Side-chain changes in an antibody Fv modelled against a TonB C-terminal domain-containing protein

A surface rich in carboxylates is a difficult one to cover, because each group that a binder buries gives up its water and needs some compensation. The site studied here, on a TonB C-terminal domain-containing protein from Tsuneonella, combines acidic loops with short helices, strands and scattered nonpolar side chains. None of the antibodies was made or assayed, and all structures and binding effects are predictions.

The target sequence was: MIELFIAASAASVSMPTKAEPTVDPSNWIMASDFPPINQAISNITYELTLNRQGKPDRCTIVFSSSSAELDAAVCGGAMKRARFRPAKDRNGAPAFFVRRERVGFVADESQTGDYRNEDADIVISLPEVPQNNSYLTEILLTMAEDGTLSDCAIRQSNAEPALDKLACEVASSPQIAAPIRDGNGNTVPGIRNYYVGFGNAPTLGAISR

The starting Fv was: VH: EVQLVESGGGLVQPGGSLRLSCAASGLNIINNIMRWVRQAPGKGLEWVSLIRYWGKTYYADSVKGRFIISRHNSKNILYLQMNSLRAEDTAVYFCARHYSRHYGGVWGQGTAVTVSA VL: DIQLTQSPSFLSASVGDRVTITCRASQGIRNKLAWYQQKPGRAPKLLIYAAFLLESGVPSRFSGSGSGTVFTLTISSLQPEDFATYYCQQDYRVPFTFGQGTKLEIK

A model of the two together, with the target as the first chain:
Amino acid sequence: MIELFIAASAASVSMPTKAEPTVDPSNWIMASDFPPINQAISNITYELTLNRQGKPDRCTIVFSSSSAELDAAVCGGAMKRARFRPAKDRNGAPAFFVRRERVGFVADESQTGDYRNEDADIVISLPEVPQNNSYLTEILLTMAEDGTLSDCAIRQSNAEPALDKLACEVASSPQIAAPIRDGNGNTVPGIRNYYVGFGNAPTLGAISR
Amino acid sequence: EVQLVESGGGLVQPGGSLRLSCAASGLNIINNIMRWVRQAPGKGLEWVSLIRYWGKTYYADSVKGRFIISRHNSKNILYLQMNSLRAEDTAVYFCARHYSRHYGGVWGQGTAVTVSA
Amino acid sequence: DIQLTQSPSFLSASVGDRVTITCRASQGIRNKLAWYQQKPGRAPKLLIYAAFLLESGVPSRFSGSGSGTVFTLTISSLQPEDFATYYCQQDYRVPFTFGQGTKLEIK
């Protein structure tokens, strides 16, 4: 009895996994869904909450396009058409999953291409990091049912181990590791995915968007 | 299943024109950065052109003024109109989606263009 | 234009070897570098983007590192299917130039 239970527990201890799209993200929002755009707009960043079946449960605008109508079309499309293979917790069980999504509308001078490829969700300012470098740590935060953080896993990193540790420490704050809420507003356990950057604050208007 | 299929390659004389097509399925061209990349026989990869959301276009200096990237949004087809063709334009032309952290790059299998006197 | 120089241009190695390929940019490109694998007669396949982020479905023996101007692709234990030509590409600024390629052949 004990030996079988111990073996099962050891076999189930693993890294949490991300939800992965099963419908290509370019098919979530159709061009015909957009209102006429007759003014300058910004790229949209939104948070998408996926339930244990990998279906959207909640969508929240993080950075607005400056058009409420366009923002609503983006979240509406994602809620209607996004589908994912579910995330899994360390025990391999399906989990709620929160990730940031980005829709790039800006046809700027875009010689950089950065508007669609902004990597960081959170930036930690470290004045010693050279401006021409970009360090990034991808983390998975496991959120308990009571809304508290139970774990921070490093999924991928090009940063030093001390910076990876700092990423988890900063992301553990209640302001960042906020409770996950389902479509009814109830707190649920799950996983938050963040990309944490390090540097002399992102050059938000010029390169990083 | 996401797929890109190029067509329209062939043999053409210098100074001639050719239009390449790239049919997309499982992805929506208008919501992506789409690009053309070419590879001359026995040579490396060369970026040719891209088109962004709202239709803004960019070109390599070697093709600027001669090639036109465009798309038909309702048919979900990307085009490359190639004019004033030269021998150095001889290559396999690939249609591709530019990658992002949320979805990967997708490439077609390419269509061959030969420019020969 | 941003030029990318790969080294070596040609590499001979055996199954099980650790292989490192370097890409040097003519100016800083932050982490805006991708690595591709291409086999003869086939389309390129994306391996790594943002200098170090592994594309979905790519084996973990592939890894990337670097930021700024110098970048590396490492294959930790070479497999028979890894013999191919490898390209770096920058997506920092149009034109999105490629390196000249590194041909990896079986010894």

Numbering is sequential along each chain, and antibody residues are marked heavy or light. Each variant was compared with the template, the best design up to that point.

The first variant, with asparagine in place of heavy Trp54 in CDR-H2, was predicted to bind more tightly. The tryptophan had rested against target Ile37 and Phe105 and hydrogen-bonded to the Phe105 backbone. Asparagine made no lasting contact, so the contacts did not explain the gain. This variant became the template.

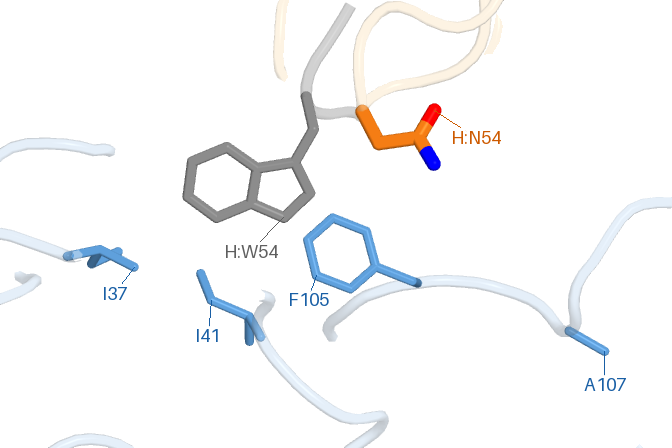
Asparagine in place of heavy Trp54 near target Ile37 and Phe105, with the old side chain gray, the new one orange and target residues blue. Here and below, any dashes link polar atoms that lie close in one sampled model; the discussion ignores those that don't recur across predictions.

Tryptophan in place of heavy Arg101, in CDR-H3, gave a large predicted loss. The arginine had formed a salt bridge with target Asp121, hydrogen-bonded to the Arg100 backbone and lain against Asp119 and Tyr195. The variant could not be placed reliably on the target, plausibly because a rigid, neutral indole cannot replace a flexible cation among carboxylates.

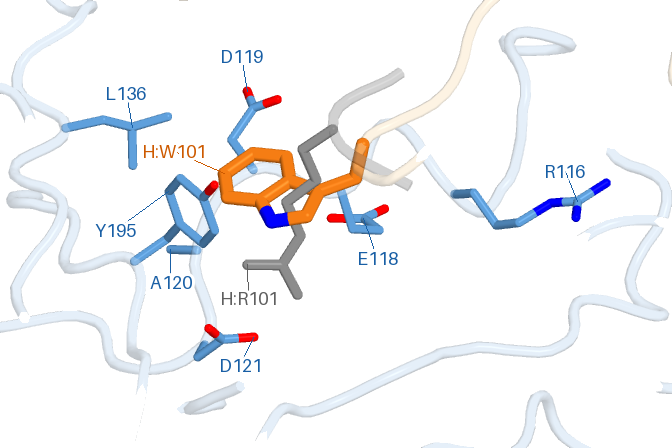
Tryptophan in place of heavy Arg101, with target Asp119, Asp121 and Tyr195.

Histidine in place of heavy Tyr53 in CDR-H2, together with arginine in place of light Phe52 in CDR-L2, was predicted to be neutral. Histidine lost the tyrosine's hydrogen bond to the target Val106 backbone and only grazed Gly104. The phenylalanine had covered target Leu136, Gln156, Ser157 and Asn158; in a shifted pose, arginine stayed against Asn158 and bonded to the backbone of Ser157 and Ala159. New polar contacts may have offset lost packing. The template was retained.

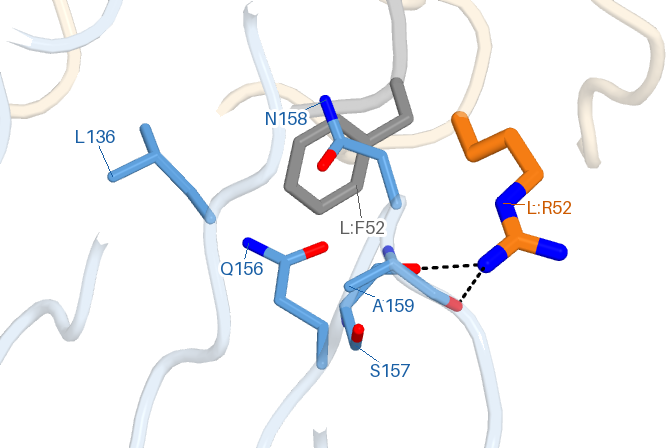
Arginine in place of light Phe52, with target Leu136 and Gln156 to Ala159.

With tryptophan in place of light Lys32, in CDR-L1, the Fv was predicted to bind much more weakly. Lysine had made salt bridges with target Glu118 and Asp119, whereas tryptophan merely brushed Arg116 and Glu118. Heavy Lys56 also lost its pairing with target Glu109. The acidic loop appeared to need a countercharge here.

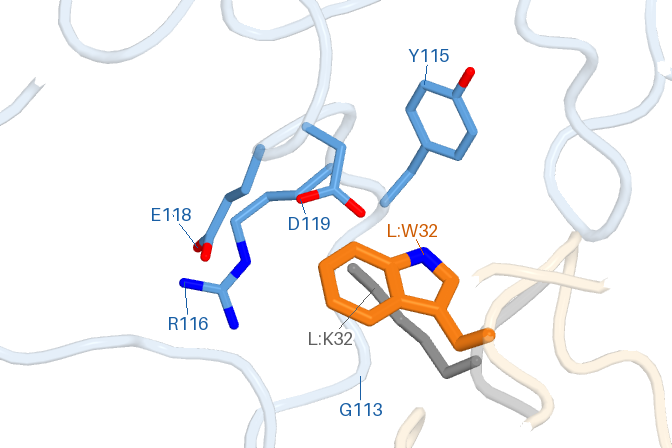
Tryptophan in place of light Lys32, with target Arg116, Glu118 and Asp119.

Asparagine in place of heavy Arg52 (CDR-H2), isoleucine in place of light Leu54 (CDR-L2) and tyrosine in place of light Phe96 (CDR-L3) together produced a predicted gain. The arginine, paired with target Asp108 in the starting design, had no persistent partner in the template. As the pose shifted, asparagine settled against target Ala107 and hydrogen-bonded to its backbone. Light Ile54 preserved a backbone hydrogen bond to target Gln156, and neither ring at light 96 engaged the target steadily. Exchanging an idle charge for a short amide may have helped, but no change was isolated. All three were carried forward.

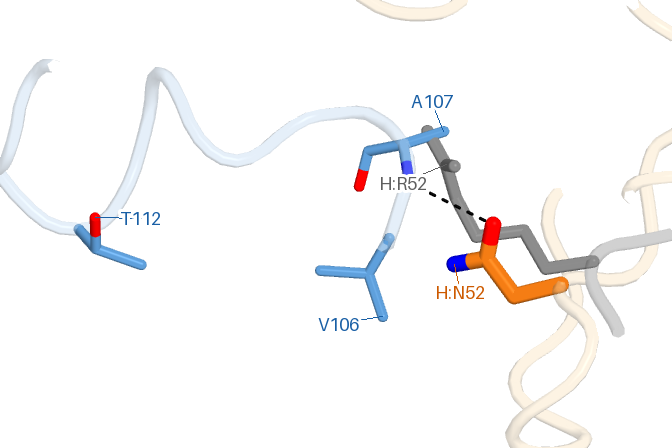
Asparagine in place of heavy Arg52, with target Val106, Ala107 and Thr112.

In CDR-L3, isoleucine in place of light Tyr92 and serine in place of light Arg93 were predicted to be tolerated, with no net gain. Tyrosine had held no stable contact, and the arginine and both replacements only skimmed target Gln111, so these side chains probably contributed little. Light Lys32 lost its salt bridge to target Glu118 without evident cost. The template stood.

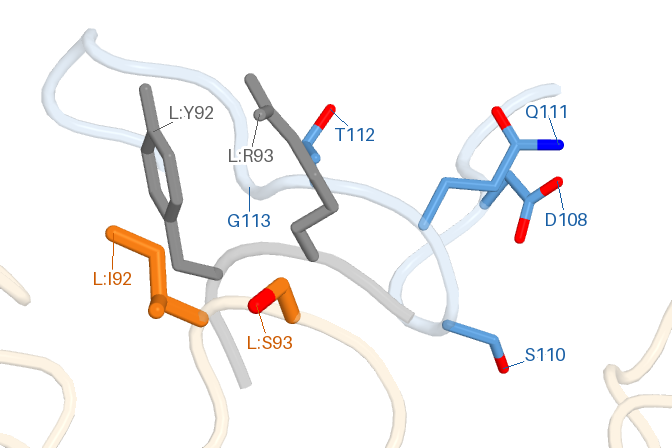
Isoleucine and serine in place of light Tyr92 and Arg93, near target Gln111 and Gly113.

The next variant carried arginine in place of heavy Tyr53, histidine in place of light Phe52 and phenylalanine in place of light Leu53, and was predicted to bind more weakly. Arginine gave up the tyrosine's packing on target Gly104 and Phe105 and its bond to the Phe105 backbone. The pose moved, and histidine traded the phenyl ring's broad contact for packing on target Tyr135 and hydrogen bonds to the Leu136 and Ser157 backbone. Light Phe53 reached beyond target Gln156 to Leu136 and Tyr195, but the loss could not be assigned to any one change.

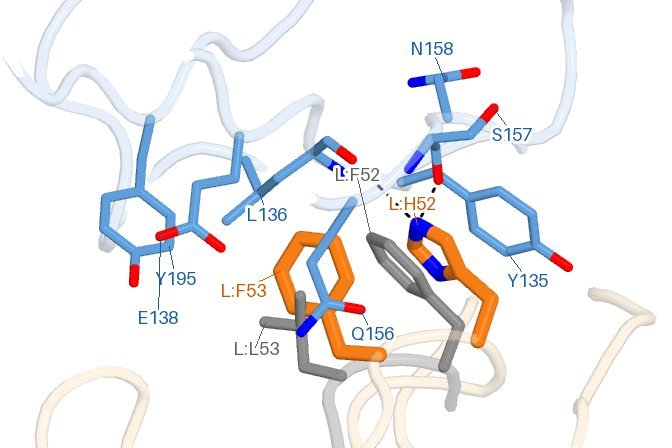
Histidine and phenylalanine in place of light Phe52 and Leu53, with target Leu136, Gln156, Ser157 and Tyr195.

Leucine in place of heavy Arg97, at the base of CDR-H3, combined with glycine in place of light Tyr96, was predicted to be severely damaging. No dependable pose emerged. Leucine could not reproduce the arginine's salt bridge with target Asp24, a likely cause. Although the tyrosine had no regular target contact, removing its ring may also have disturbed the packing between heavy and light domains.

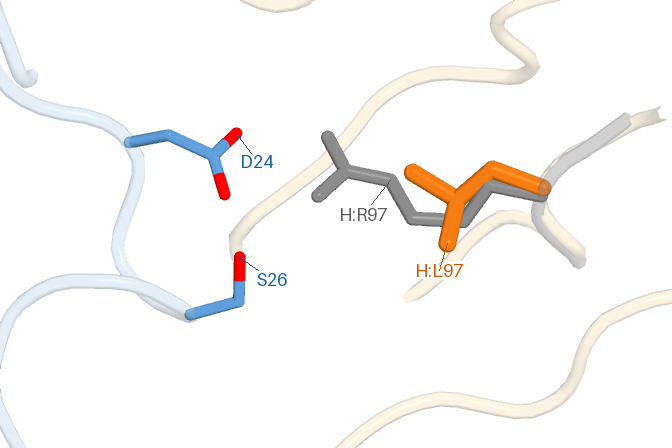
Leucine in place of heavy Arg97, laid onto the template's pose beside target Asp24 and Ser26.

Histidine in place of heavy Gly26, in CDR-H1, and tyrosine in place of light Phe52 led to a predicted loss. The glycine's backbone hydrogen bond to target Asn27 disappeared as the pose shifted. Tyrosine bonded to the target Leu136 backbone and still touched Leu136 and Asn158, but left Gln156 and Ser157. Either change could have displaced the Fv.

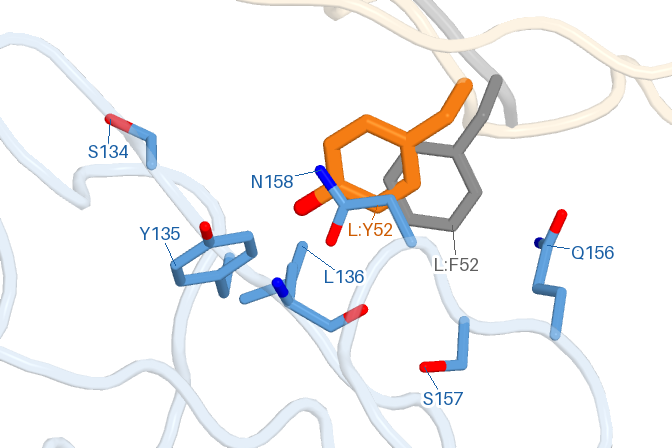
Tyrosine in place of light Phe52, with target Leu136, Gln156, Ser157 and Asn158.

Glycine in place of heavy Tyr53, with arginine in place of heavy Gly104 in CDR-H3, was predicted to be beneficial. The tyrosine's contacts with target Gly104 and Phe105 vanished, and neither new residue held a steady contact. Elsewhere, heavy Lys56 formed a salt bridge and heavy Tyr58 a hydrogen bond with target Asp108, while heavy Leu27 met target Asp24. Removing the ring may have let CDR-H2 settle differently, or the added charge may have suited the acidic surface. Both changes entered the template.

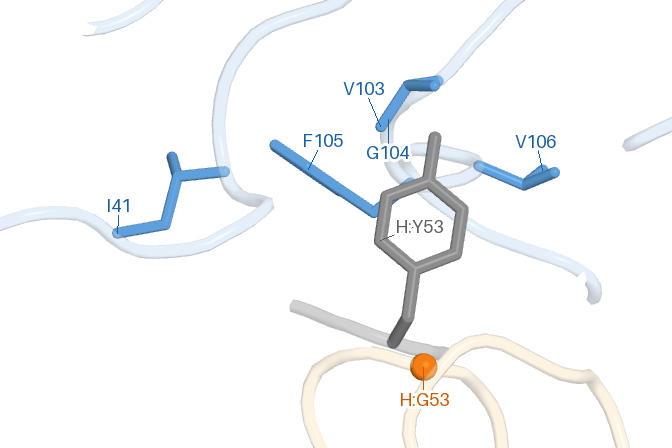
Glycine in place of heavy Tyr53, with target Val103, Gly104 and Phe105.

Aspartate in place of heavy Arg97, asparagine in place of heavy Tyr103 and arginine in place of light Tyr96 were together predicted to be strongly deleterious. The salt bridge to target Asp24 was lost, and the new carboxylate would be expected to repel that residue. Asparagine surrendered the tyrosine's packing on target Pro25 and Ser26, and light Arg96 made only glancing contact with target Ala107 to Glu109. In the altered pose, heavy Leu27 and Asn28 also left target Asp24 and Ser26.

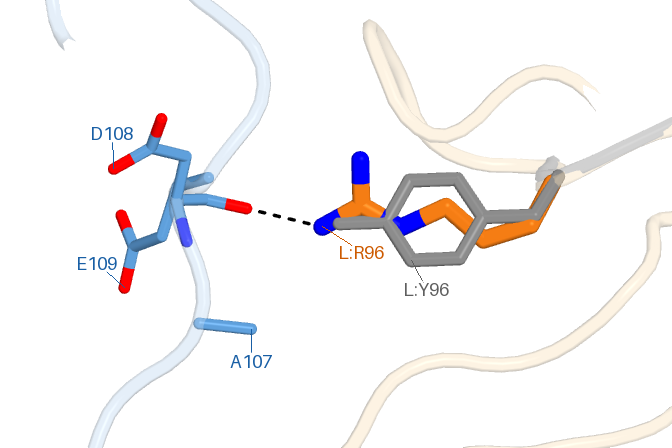
Arginine in place of light Tyr96 near target Ala107, Asp108 and Glu109, with the old binder laid onto the new pose.

Histidine in place of heavy Arg97, aspartate in place of light Arg30 (CDR-L1) and lysine in place of light Ser56 (CDR-L2) gave a large predicted loss. The complex could not be modelled with confidence. Histidine, shorter and mostly neutral, was probably a poor partner for target Asp24, and aspartate could not mimic light Arg30 in donating a hydrogen bond to the target Gly113 backbone. The serine had scarcely reached target Glu20.

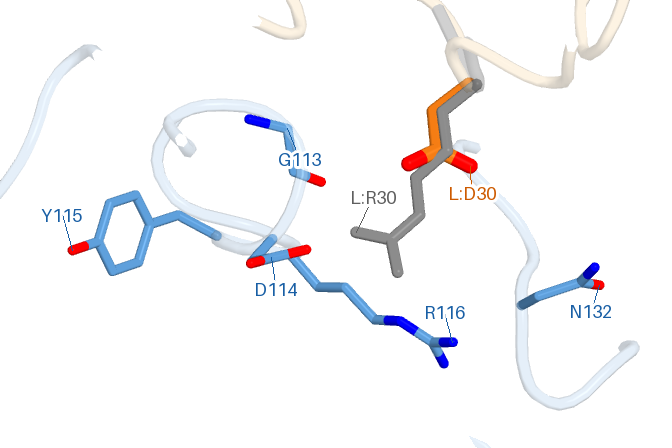
Aspartate in place of light Arg30, laid onto the template's pose near target Gly113 and Asp114.

With tyrosine in place of heavy Arg97 and isoleucine in place of light Leu53, predicted binding was much weaker. Tyrosine hydrogen-bonded to target Asp24, yet the neighbouring contacts of heavy Leu27 and Asn28 were lost. Isoleucine lay against target Tyr195 instead of Gln156. A neutral hydrogen bond seemed an inadequate substitute for the ion pair, although the light change may have contributed.

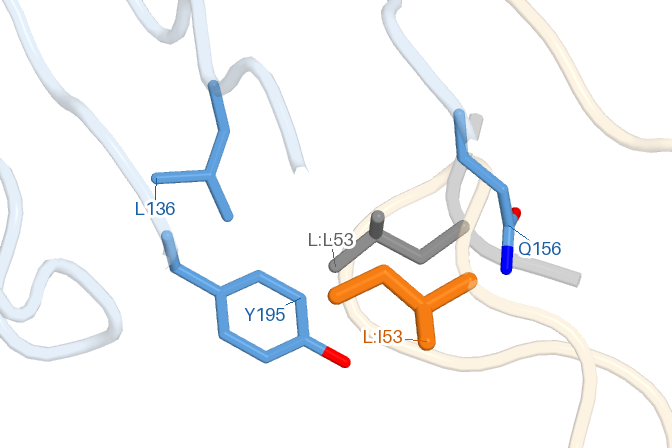
Isoleucine in place of light Leu53, with target Leu136, Gln156 and Tyr195.

Phenylalanine in place of heavy Gly26 and serine in place of heavy Arg101 were predicted to be highly damaging. Phenylalanine kept the backbone hydrogen bond to target Asn27. Serine hydrogen-bonded to target Asp119 and still touched Tyr195, but lacked the arginine's links to Asp121 and Arg100, while heavy His102 lost its packing on target Glu101 and Arg102. As with tryptophan at heavy 101, the missing cation was the likeliest explanation.

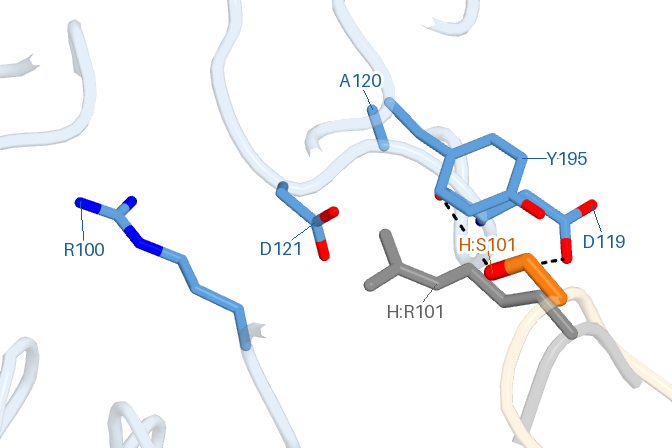
Serine in place of heavy Arg101, with target Arg100, Asp119, Asp121 and Tyr195.

The best design overall combined heavy Asn52, Gly53, Asn54 and Arg104 with light Ile54 and Tyr96. It had a confidently modelled interface and was predicted to bind much more tightly than the starting Fv.

Its sequence was: VH: EVQLVESGGGLVQPGGSLRLSCAASGLNIINNIMRWVRQAPGKGLEWVSLINGNGKTYYADSVKGRFIISRHNSKNILYLQMNSLRAEDTAVYFCARHYSRHYRGVWGQGTAVTVSA VL: DIQLTQSPSFLSASVGDRVTITCRASQGIRNKLAWYQQKPGRAPKLLIYAAFLIESGVPSRFSGSGSGTVFTLTISSLQPEDFATYYCQQDYRVPYTFGQGTKLEIK

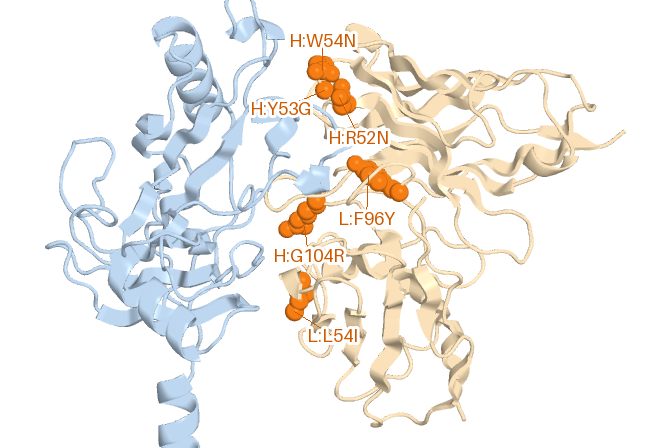
The final complex, with the target pale blue, the Fv pale orange and side chains that differ from the start as orange spheres.

Against this target, the predictions favored long cationic side chains facing particular carboxylates: heavy Arg101 at target Asp121, light Lys32 at target Glu118 and Asp119, and heavy Arg97 at target Asp24, although Arg97 was never changed alone. Aromatic, neutral or acidic replacements, wherever tried at these positions, accompanied large predicted losses and are best avoided. With less certainty, the predictions favored keeping glycine at heavy 26, tyrosine at heavy 103 against target Pro25 and Ser26, and phenylalanine at light 52 over target Leu136 and Gln156 to Asn158, where arginine was tolerated in one combination. In CDR-H2 they favored small or polar residues at heavy 52 to 54 over the original bulky ones, with heavy Lys56 and Tyr58 engaging target Asp108.